# A Nanobody Against an Ltp-like Lipoprotein Domain

The starting design was a nanobody (VHH) modelled with all three CDR loops against the helices and connecting loops of its target, a putative host cell surface-exposed lipoprotein from Bacillaceae containing an Ltp-like helix-turn-helix region. The structures and binding effects described here, however plausible, were computed rather than measured.

Target sequence: MWGKTELKIGQIGKVTILSNTNLVKIASNGSLTTVRTLKKGEEYRVYSYKSNHGGLYGVGGGSFVQKNTKVKYETPSKAKLALLKAQSVPREYTAALKTAELYSDMMHMSKAGIYDQLVSEYGEKFPPAAAQYAINNLKVDWKQNALKSAQSYAELMNMSDADIYEQLTSEYGEKFTEAEAQYAIDHL

Starting nanobody: QVQLQESGGGLVQAGGSLRLTCALSERVPDNFFLGWFRQPPGKEREFVASLWWAIGRTHYTDSVKGRFTISRDNAENTLYLQMNSLKTEDTAVYYCAAGRGYAISPEGRVNYWGQGTQVTVSS

Here is the predicted structure of the unmutated complex.
């Protein structure tokens, strides 16, 4: 909730009518035509802004409220916008992100490797769109994951640095980037 | 170096059950999967099931889901595959494996293989 109205997807603000003013549309010649009078105390969701005519708040249906002293414009906080975005995310996308976080935090997988594990018929079987959402929203130090993976190979398998680098970068292995793998080798 | 030793294979009638055991010579790291693969006669080795040792999360190929159960015993350092409702199509050499998960090419992510145990399902 934001004031007396729910915050909706695509909303950039709200306008409160402080004294009677007009709801307008922009005619084909660029002039304003009155649709109706807006009364003191009314609130309208704002979805767009135009700088024409000293400022116009778009309230939907091609209608605008003129920016002036008869109205008060407010924007939602960053926290409220983030909450709205989180509420609109499909549950399967959120599940894919949480699963990706497990693979990063506990398995120390690469970004590309996590995508593969999420979509694979031998793994999590998420739809590609959900897996892509997960990858796009991960907050991971990929160089650190590469290092932890390399440490496992060095300790457990007694591999040379060259063999570890190959295992880290191979499309049939871990699929880390060359920069991530080089960082891992340098810090073993 | 961890070594994997399978046992429990054999000859069984269709509809029957077998339990495969994989003994691990030492603990695997928390960031490894353990699993079972199989190689049917004249075919390439294929994924059957995996278990993330640290948390018990499991995955199965569709053809065995509902019939096979992968499990572990932390105290005995042992992986199991319980195979129920066996079909002649399940005839294969079964391999225990340890690795970092699987992509389209599971061999690229398998670091240790067992010797294999033969399972033969007769009609």
């Amino acid at each position: 909730m934001w004031g007396k109205t729910e915050l909706k997807i695509g909303q950039i603000g709200k306008v409160t009518i402080l004294s009677n003013t007009n709801l307008v549309k922009i005619a084909s010649n660029g002039s304003l035509t009155t649709v109706r009078t807006l009364k003191k105390g009314e609130e309208y969701r704002v979805y767009s802004y135009k700088s024409n005519h000293g400022g116009l708040y778009g309230v939907g249906g091609g209608s605008f409220v003129q920016k002036n002293t008869k109205v008060k414009y407010e924007t939602p906080s960053k926290a409220k916008l983030a909450l709205l975005k989180a509420q609109s995310v499909p549950r399967e996308y959120t599940a894919a992100l949480k699963t990706a976080e497990l693979y990063s935090d506990m398995m120390h997988m690469s970004k590309a490797g996590i995508y593969d594990q999420l979509v694979s018929e031998y793994g999590e079987k998420f739809p590609p769109a959900a897996a892509q959402y997960a990858i796009n929203n991960l907050k991971v130090d990929w160089k650190q994951n590469a290092l932890k993976s390399a440490q496992s190979y060095a300790e457990l398998m007694n591999m040379s640095d060259a063999d570890i680098y190959e295992q880290l970068t191979s499309e049939y292995g871990e699929k880390f980037t060359e920069a991530e793998a080089q960082y891992a080798i340098d810090h073993l | 170096q961890v070594q994997l030793q399978e046992s429990g294979g054999g000859l069984v009638q269709a509809g029957g059950s077998l339990r495969l055991t994989c003994a691990l010579s030492e603990r695997v790291p928390d960031n490894f999967f353990l699993g079972w693969f199989r190689q049917p006669p004249g075919k390439e080795r294929e994924f059957v099931a995996s278990l993330w040792w640290a948390i018990g999360r499991t995955h199965y190929t569709d053809s065995v889901k509902g019939r096979f159960t992968i499990s572990r015993d932390n105290a005995e350092n042992t992986l199991y595959l319980q195979m129920n409702s066996l079909k002649t199509e399940d005839t294969a050499v079964y391999y225990c494996a340890a690795g970092r998960g699987y992509a389209i090419s599971p061999e690229g992510r398998v670091n240790y293989w067992g010797q294999g145990t033969q399972v033969t399902v007769s009609s």

Numbering runs sequentially along each chain and follows no antibody scheme. CDR1 lay against target Met107, Ser152 and Leu156. CDR2 covered a hydrophobic patch formed by target Leu102, Tyr103, Met106 and Met107, while CDR3 reached target Asp116, Ser149, Met157 and Glu174. All substitutions were in the binder, and each variant was compared with the reference, the best design up to that point.

## The hydrophobic patch and its surroundings

The W52Y variant, built from the starting design, was predicted to be a far stronger binder. Trp52 had touched all four residues of the patch. Tyr52 kept target Tyr103 and Met107 and added a hydrogen bond to target Gln117, suggesting that a smaller ring with a polar tip suited this site. The variant became the reference.

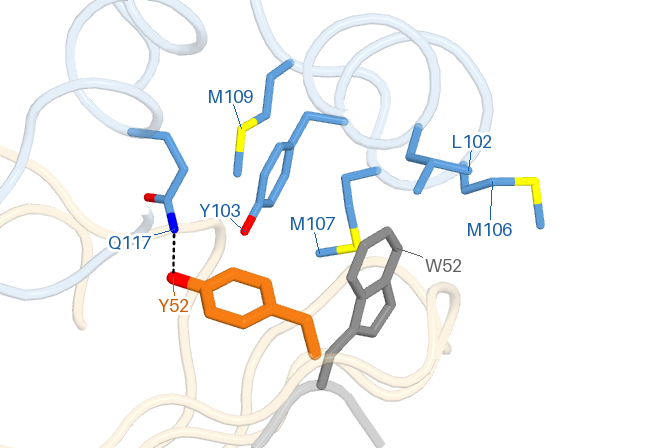
W52Y beside target Tyr103, Met107 and Gln117, with the old side chain gray, the new one orange and target residues blue. Only one of the repeated predictions is pictured each time, with dashes for its possible hydrogen bonds; the text goes by what most predictions agree on, which may be fewer bonds.

Following N31D+F32Y+Y102N, the target was expected to be bound more tightly. Binder Asp31 added packing against target His108, and Tyr32 hydrogen-bonded to target Ser152. Where binder Tyr102 had only grazed the surface, Asn102 met target Met109 and bonded to the Gly113 backbone. No substitution could be credited alone, and all three were carried forward.

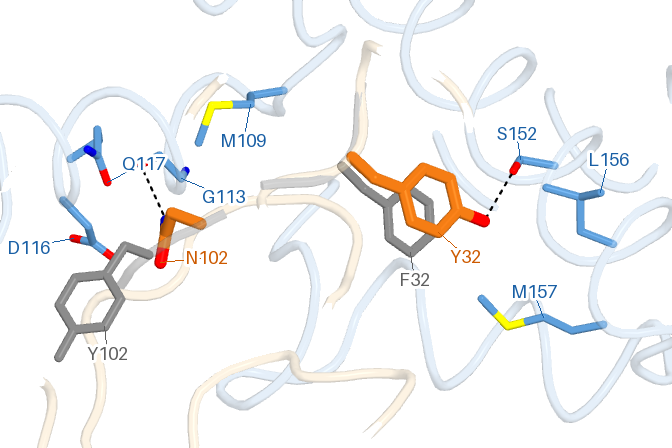
Y102N and F32Y with target Met109, Gly113, Ser152 and Leu156.

The I55M+N111W+Y112V change seemed to hurt predicted binding badly. Binder Met55 lacked the isoleucine's contact with target Met106. Binder Val112 still touched target Met157, but Trp111 lost that residue and found no stable partner. The whole nanobody shifted, obscuring which substitution was responsible.

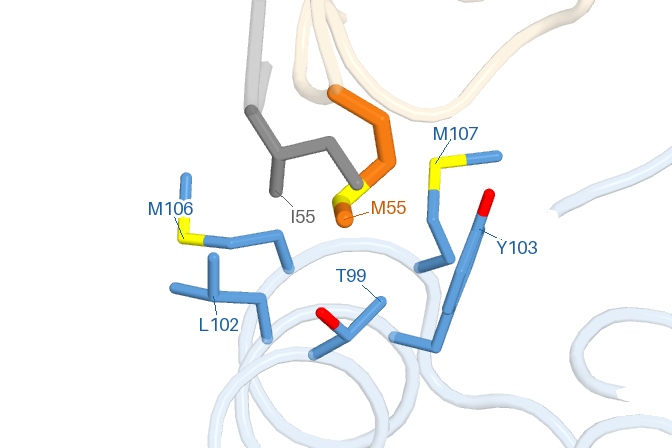
I55M with target Leu102, Tyr103, Met106 and Met107.

## CDR3 between target Met109 and Glu174

R100K+N102G was expected to lower affinity. Binder Lys100 kept the arginine's hydrogen bond to target Ser149 but lost its salt bridge to Glu174. Binder Gly102, having no side chain, gave up the bond to target Gly113 and most contact with Met109. Either loss could have mattered.

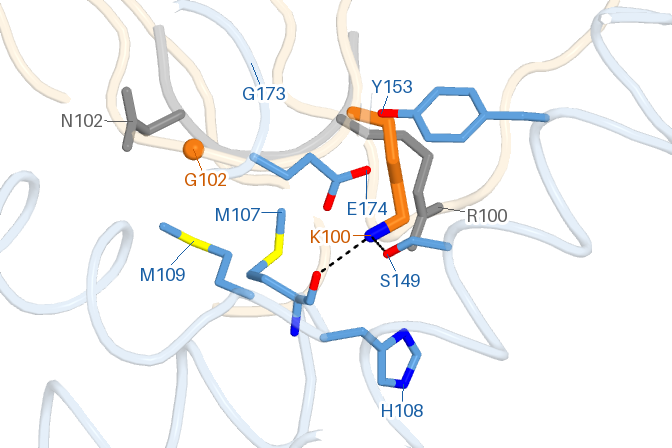
R100K+N102G with target Met109, Ser149, Tyr153 and Glu174.

R100K alone was also a poorer binder than the reference in the prediction. The lysine touched target Glu174 without forming the salt bridge and no longer rested on Ser152. Positive charge was apparently insufficient: arginine's broad guanidinium group may better engage several partners at once.

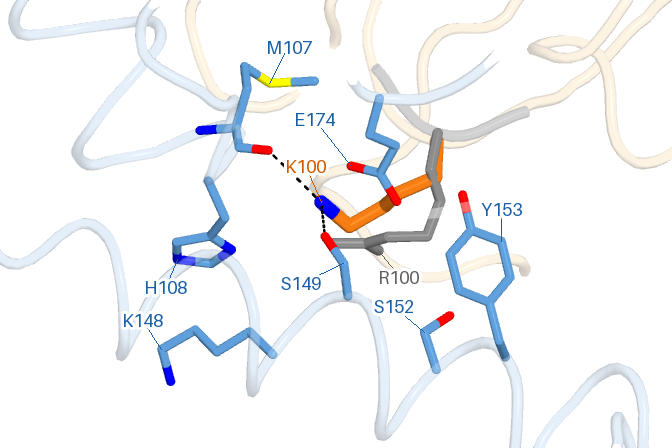
R100K with target Ser149, Ser152 and Glu174.

With N102G+N111F in place, the reference was predicted to remain the better binder. Phe111 added target Tyr153 and Gln167 to the asparagine's contact with Met157, but binder Gly102 again lost the bond to target Gly113. Binder His59 also lost hydrogen bonds. The extra packing perhaps failed to repay these polar losses.

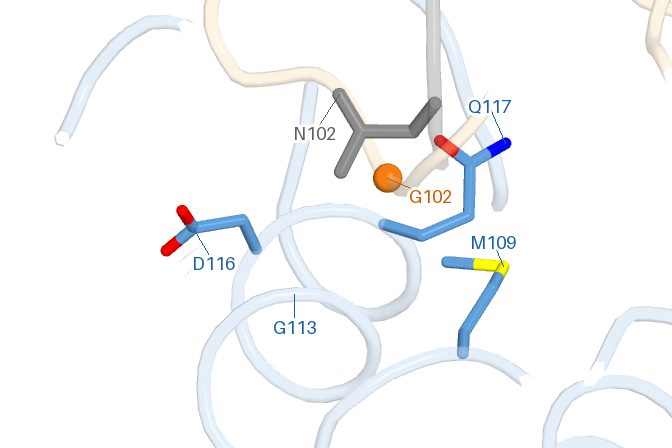
N102G with target Met109, Gly113 and Gln117.

The R57Y+R100K variant was computed to be weaker than the reference. Binder Tyr57 lay on the hydrophobic patch, surrendering the arginine's hydrogen bond to target Thr99 and salt bridge to Glu124. Here binder Lys100 did pair with target Glu174. Because R100K was unfavorable alone, the effect of R57Y remained uncertain.

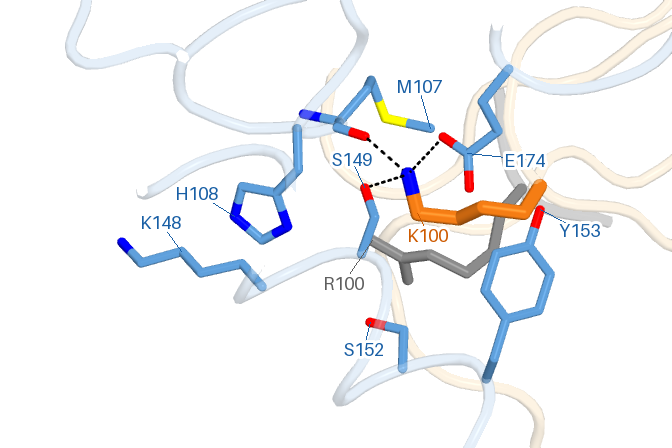
R100K with target Met107, Ser149, Tyr153 and Glu174.

## Around target Leu156 and Tyr172

Following R109N+Y112L, predicted binding improved. Binder Arg109 had rested against target Tyr172 and Gly173, whereas Asn109 made a backbone-to-backbone hydrogen bond with that tyrosine. Binder Leu112 kept target Met157 and also reached Leu156, a plausible match of aliphatic surfaces. The pair entered the reference together.

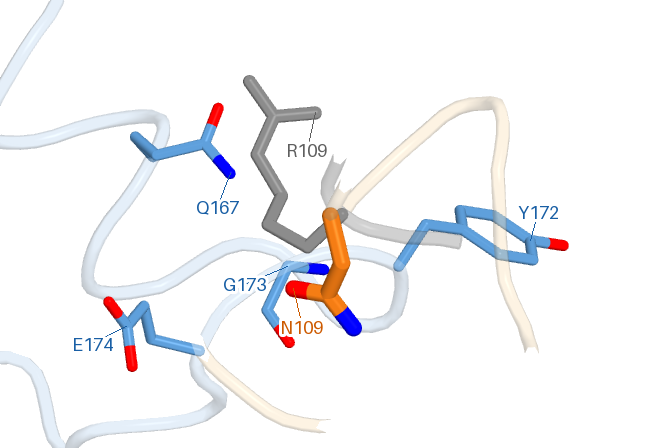
R109N with target Tyr172 and Gly173.

The P29L+Y32F+I55F change appeared to weaken modelled binding. Binder Leu29 lost the proline's contact with target Leu156, and Phe32 lost the tyrosine's contact with target Ser152. Binder Phe55 covered the same residues as isoleucine despite its bulk. Thinner CDR1 packing was one possible cause.

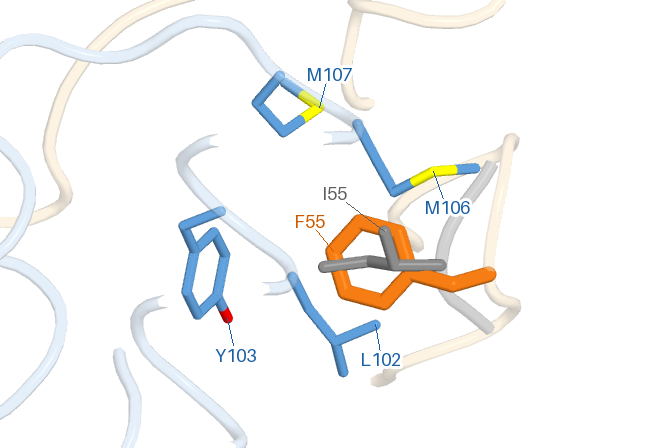
I55F with target Leu102, Tyr103, Met106 and Met107.

P29A+L112F was expected to leave affinity about the same. Binder Ala29 let go of target Ser152, Glu155 and Leu156, while binder Phe112 touched target Leu156 and Met157 as leucine had. The proline's contacts seemed dispensable, unless gains elsewhere offset them. The reference was retained.

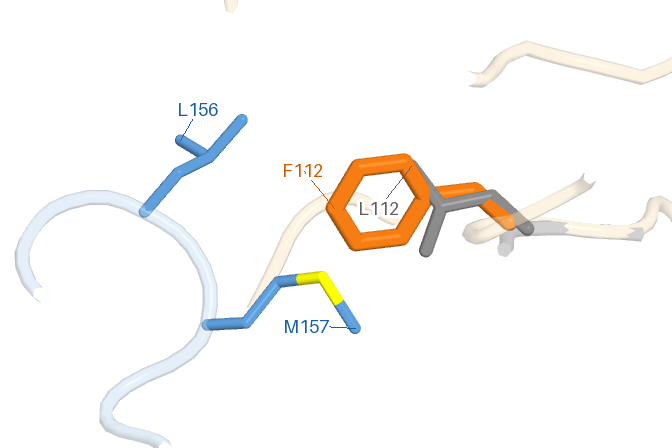
L112F with target Leu156 and Met157.

Y32W+E107D was likely on par with the reference in predicted affinity. Binder Trp32 kept the tyrosine's packing, adding a hydrogen bond to target Ser152 and contact with Met157, but binder Asp31 lost its own bond to that serine, perhaps an even trade. Neither acid at binder position 107 steadily engaged the target. Neither substitution was kept.

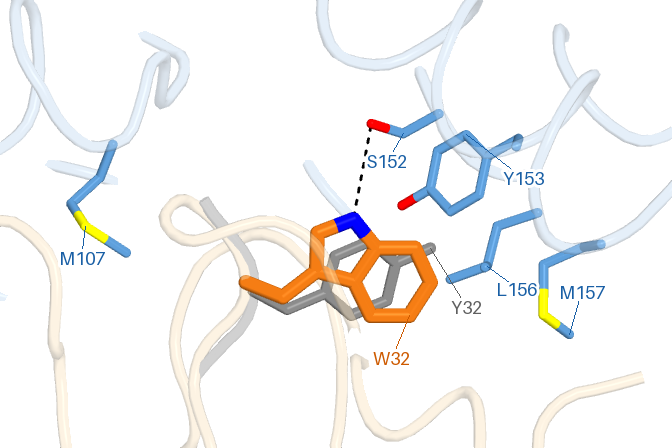
Y32W with target Ser152, Leu156 and Met157.

## Across target Met107 and Tyr153

With R100S+N109L introduced, the reference was predicted to be much the better binder. Arg100 had bonded to target Ser149, Glu174 and the backbones of Met107 and His108, whereas the short serine merely touched target Tyr153. Binder Leu109 gained packing but lost the backbone bond to target Tyr172. Dismantling the arginine's network probably contributed heavily.

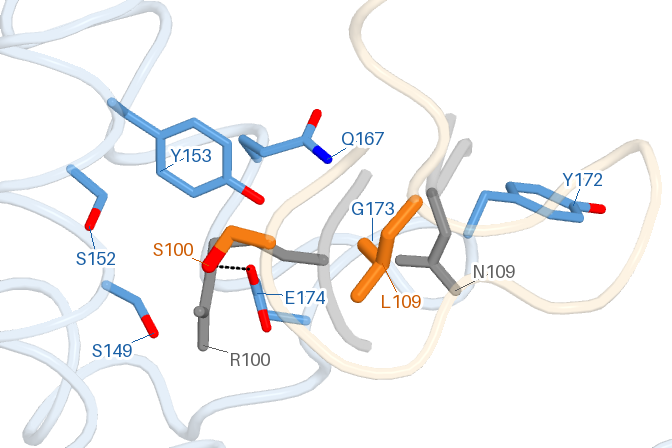
R100S+N109L with target Ser149, Tyr153, Tyr172 and Glu174.

The Y52W+N109R variant, which restored two starting residues, was modelled as a far weaker binder. Trp52 spread onto target Leu102 and Met106 again, and Arg109 gained a salt bridge to target Glu166, while binder Asp31 lost hold of target His108. These contacts did not readily explain so large a decline, although it agreed with the earlier preference for Tyr52.

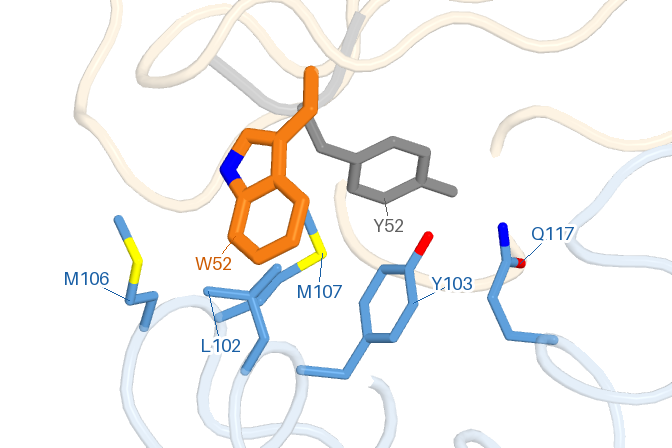
Y52W with target Leu102, Tyr103, Met106 and Met107.

Following Y32F+A54H, the target was expected to be bound better than by the reference. Binder Phe32 added target Tyr153 to the tyrosine's contacts, and binder His54 settled against target Met106, which alanine had scarcely reached. Fuller packing at either site could explain the gain. Both substitutions were carried forward.

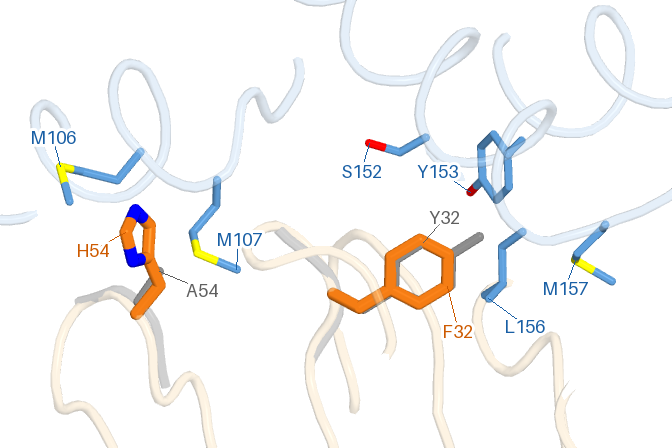
Y32F+A54H with target Met106, Ser152, Tyr153 and Leu156.

The R27K+Y52T+R100N change seemed to damage predicted binding severely. Binder position 27 stayed marginal, but Thr52 lost target Tyr103, and Asn100 kept only target Tyr153 from the arginine's many partners. Both replacements were probably too short to span their sites.

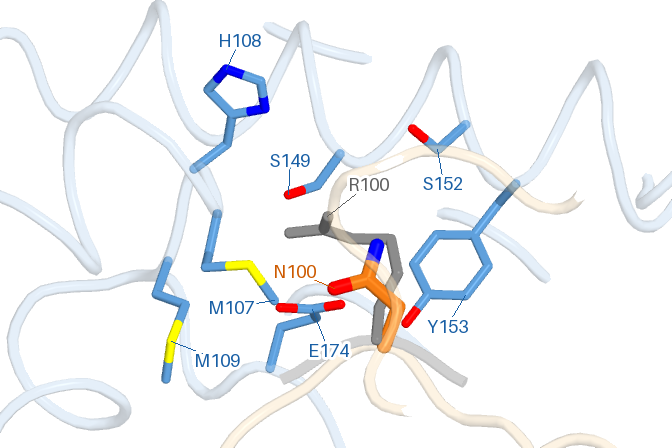
R100N with target Met107, His108, Ser149, Tyr153 and Glu174.

D31R+Y52A was expected to lower affinity sharply. Binder Arg31 retained target His108 but lacked the aspartate's bond to Ser152, and binder Ala52 no longer reached target Tyr103. Binder Phe33 picked up contacts on the patch, apparently without compensating. The charge reversal and the missing ring could not be judged separately.

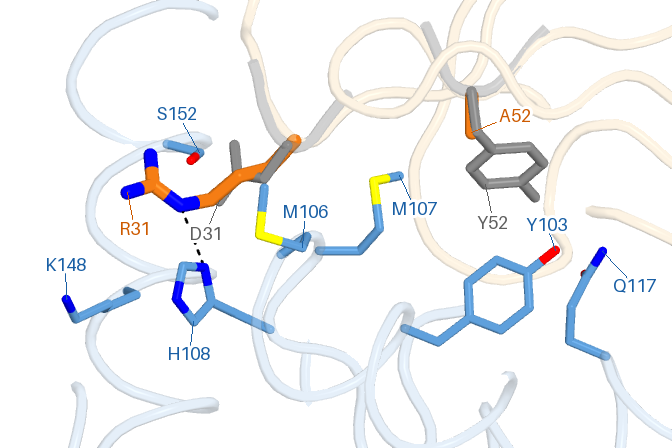
D31R+Y52A with target Tyr103, Met107, His108 and Ser152.

With R100G+G101Y+G108E applied, the reference was predicted to bind far better. Binder Gly100 forfeited the arginine's polar network. Binder Tyr101 reached target Gln117 and Tyr122, while binder Glu108 exchanged a backbone bond to target Gln167 for packing on Tyr172. Binder Asn102 also changed partners, suggesting that moving the glycines had rearranged CDR3.

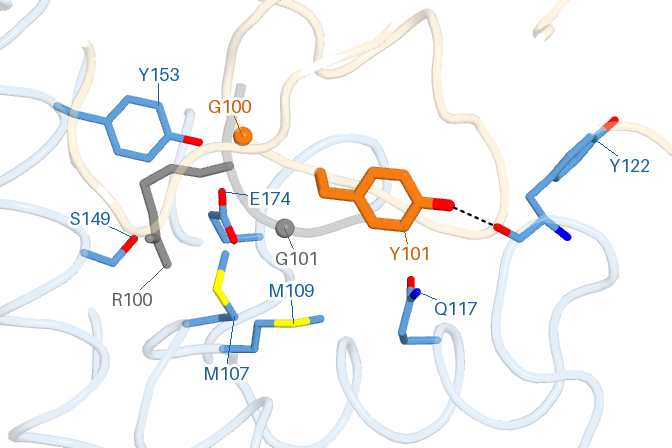
R100G and G101Y with target Gln117, Tyr122, Tyr153 and Glu174.

## The whole interface

The best design was the Y32F+A54H variant, with a confidently modelled interface and far better predicted binding than the start. Because position 32 had returned to phenylalanine, its net change was N31D+W52Y+A54H+Y102N+R109N+Y112L.

Final nanobody: QVQLQESGGGLVQAGGSLRLTCALSERVPDDFFLGWFRQPPGKEREFVASLYWHIGRTHYTDSVKGRFTISRDNAENTLYLQMNSLKTEDTAVYYCAAGRGNAISPEGNVNLWGQGTQVTVSS

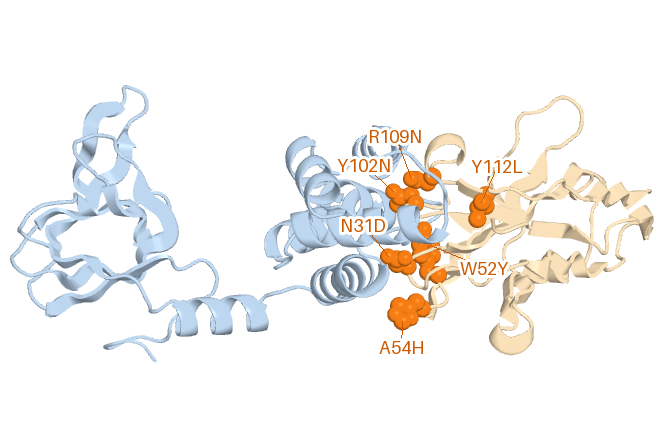
The final complex, with the target pale blue, the binder pale orange and side chains differing from the start as orange spheres.

The predictions most clearly favored two binder residues, each tested in isolation: Tyr52, a single aromatic ring against target Tyr103 and Met107, and Arg100, a long cationic donor linking target Ser149, Glu174 and nearby backbone.

Combined substitutions gave more tentative support to small polar side chains at binder positions 31, 102 and 109, histidine at 54 and leucine at 112. The favored design also kept an aromatic ring at 32 against target Leu156, Ile55 on the hydrophobic patch, and Arg57 paired with target Glu124.

The predictions argued against replacing Arg100, even with lysine, and against enlarging or shrinking Tyr52. Variants carrying glycine at 102 or large aromatics at 111 also fared poorly. Added bulk was no reliable substitute for well-placed polar contacts.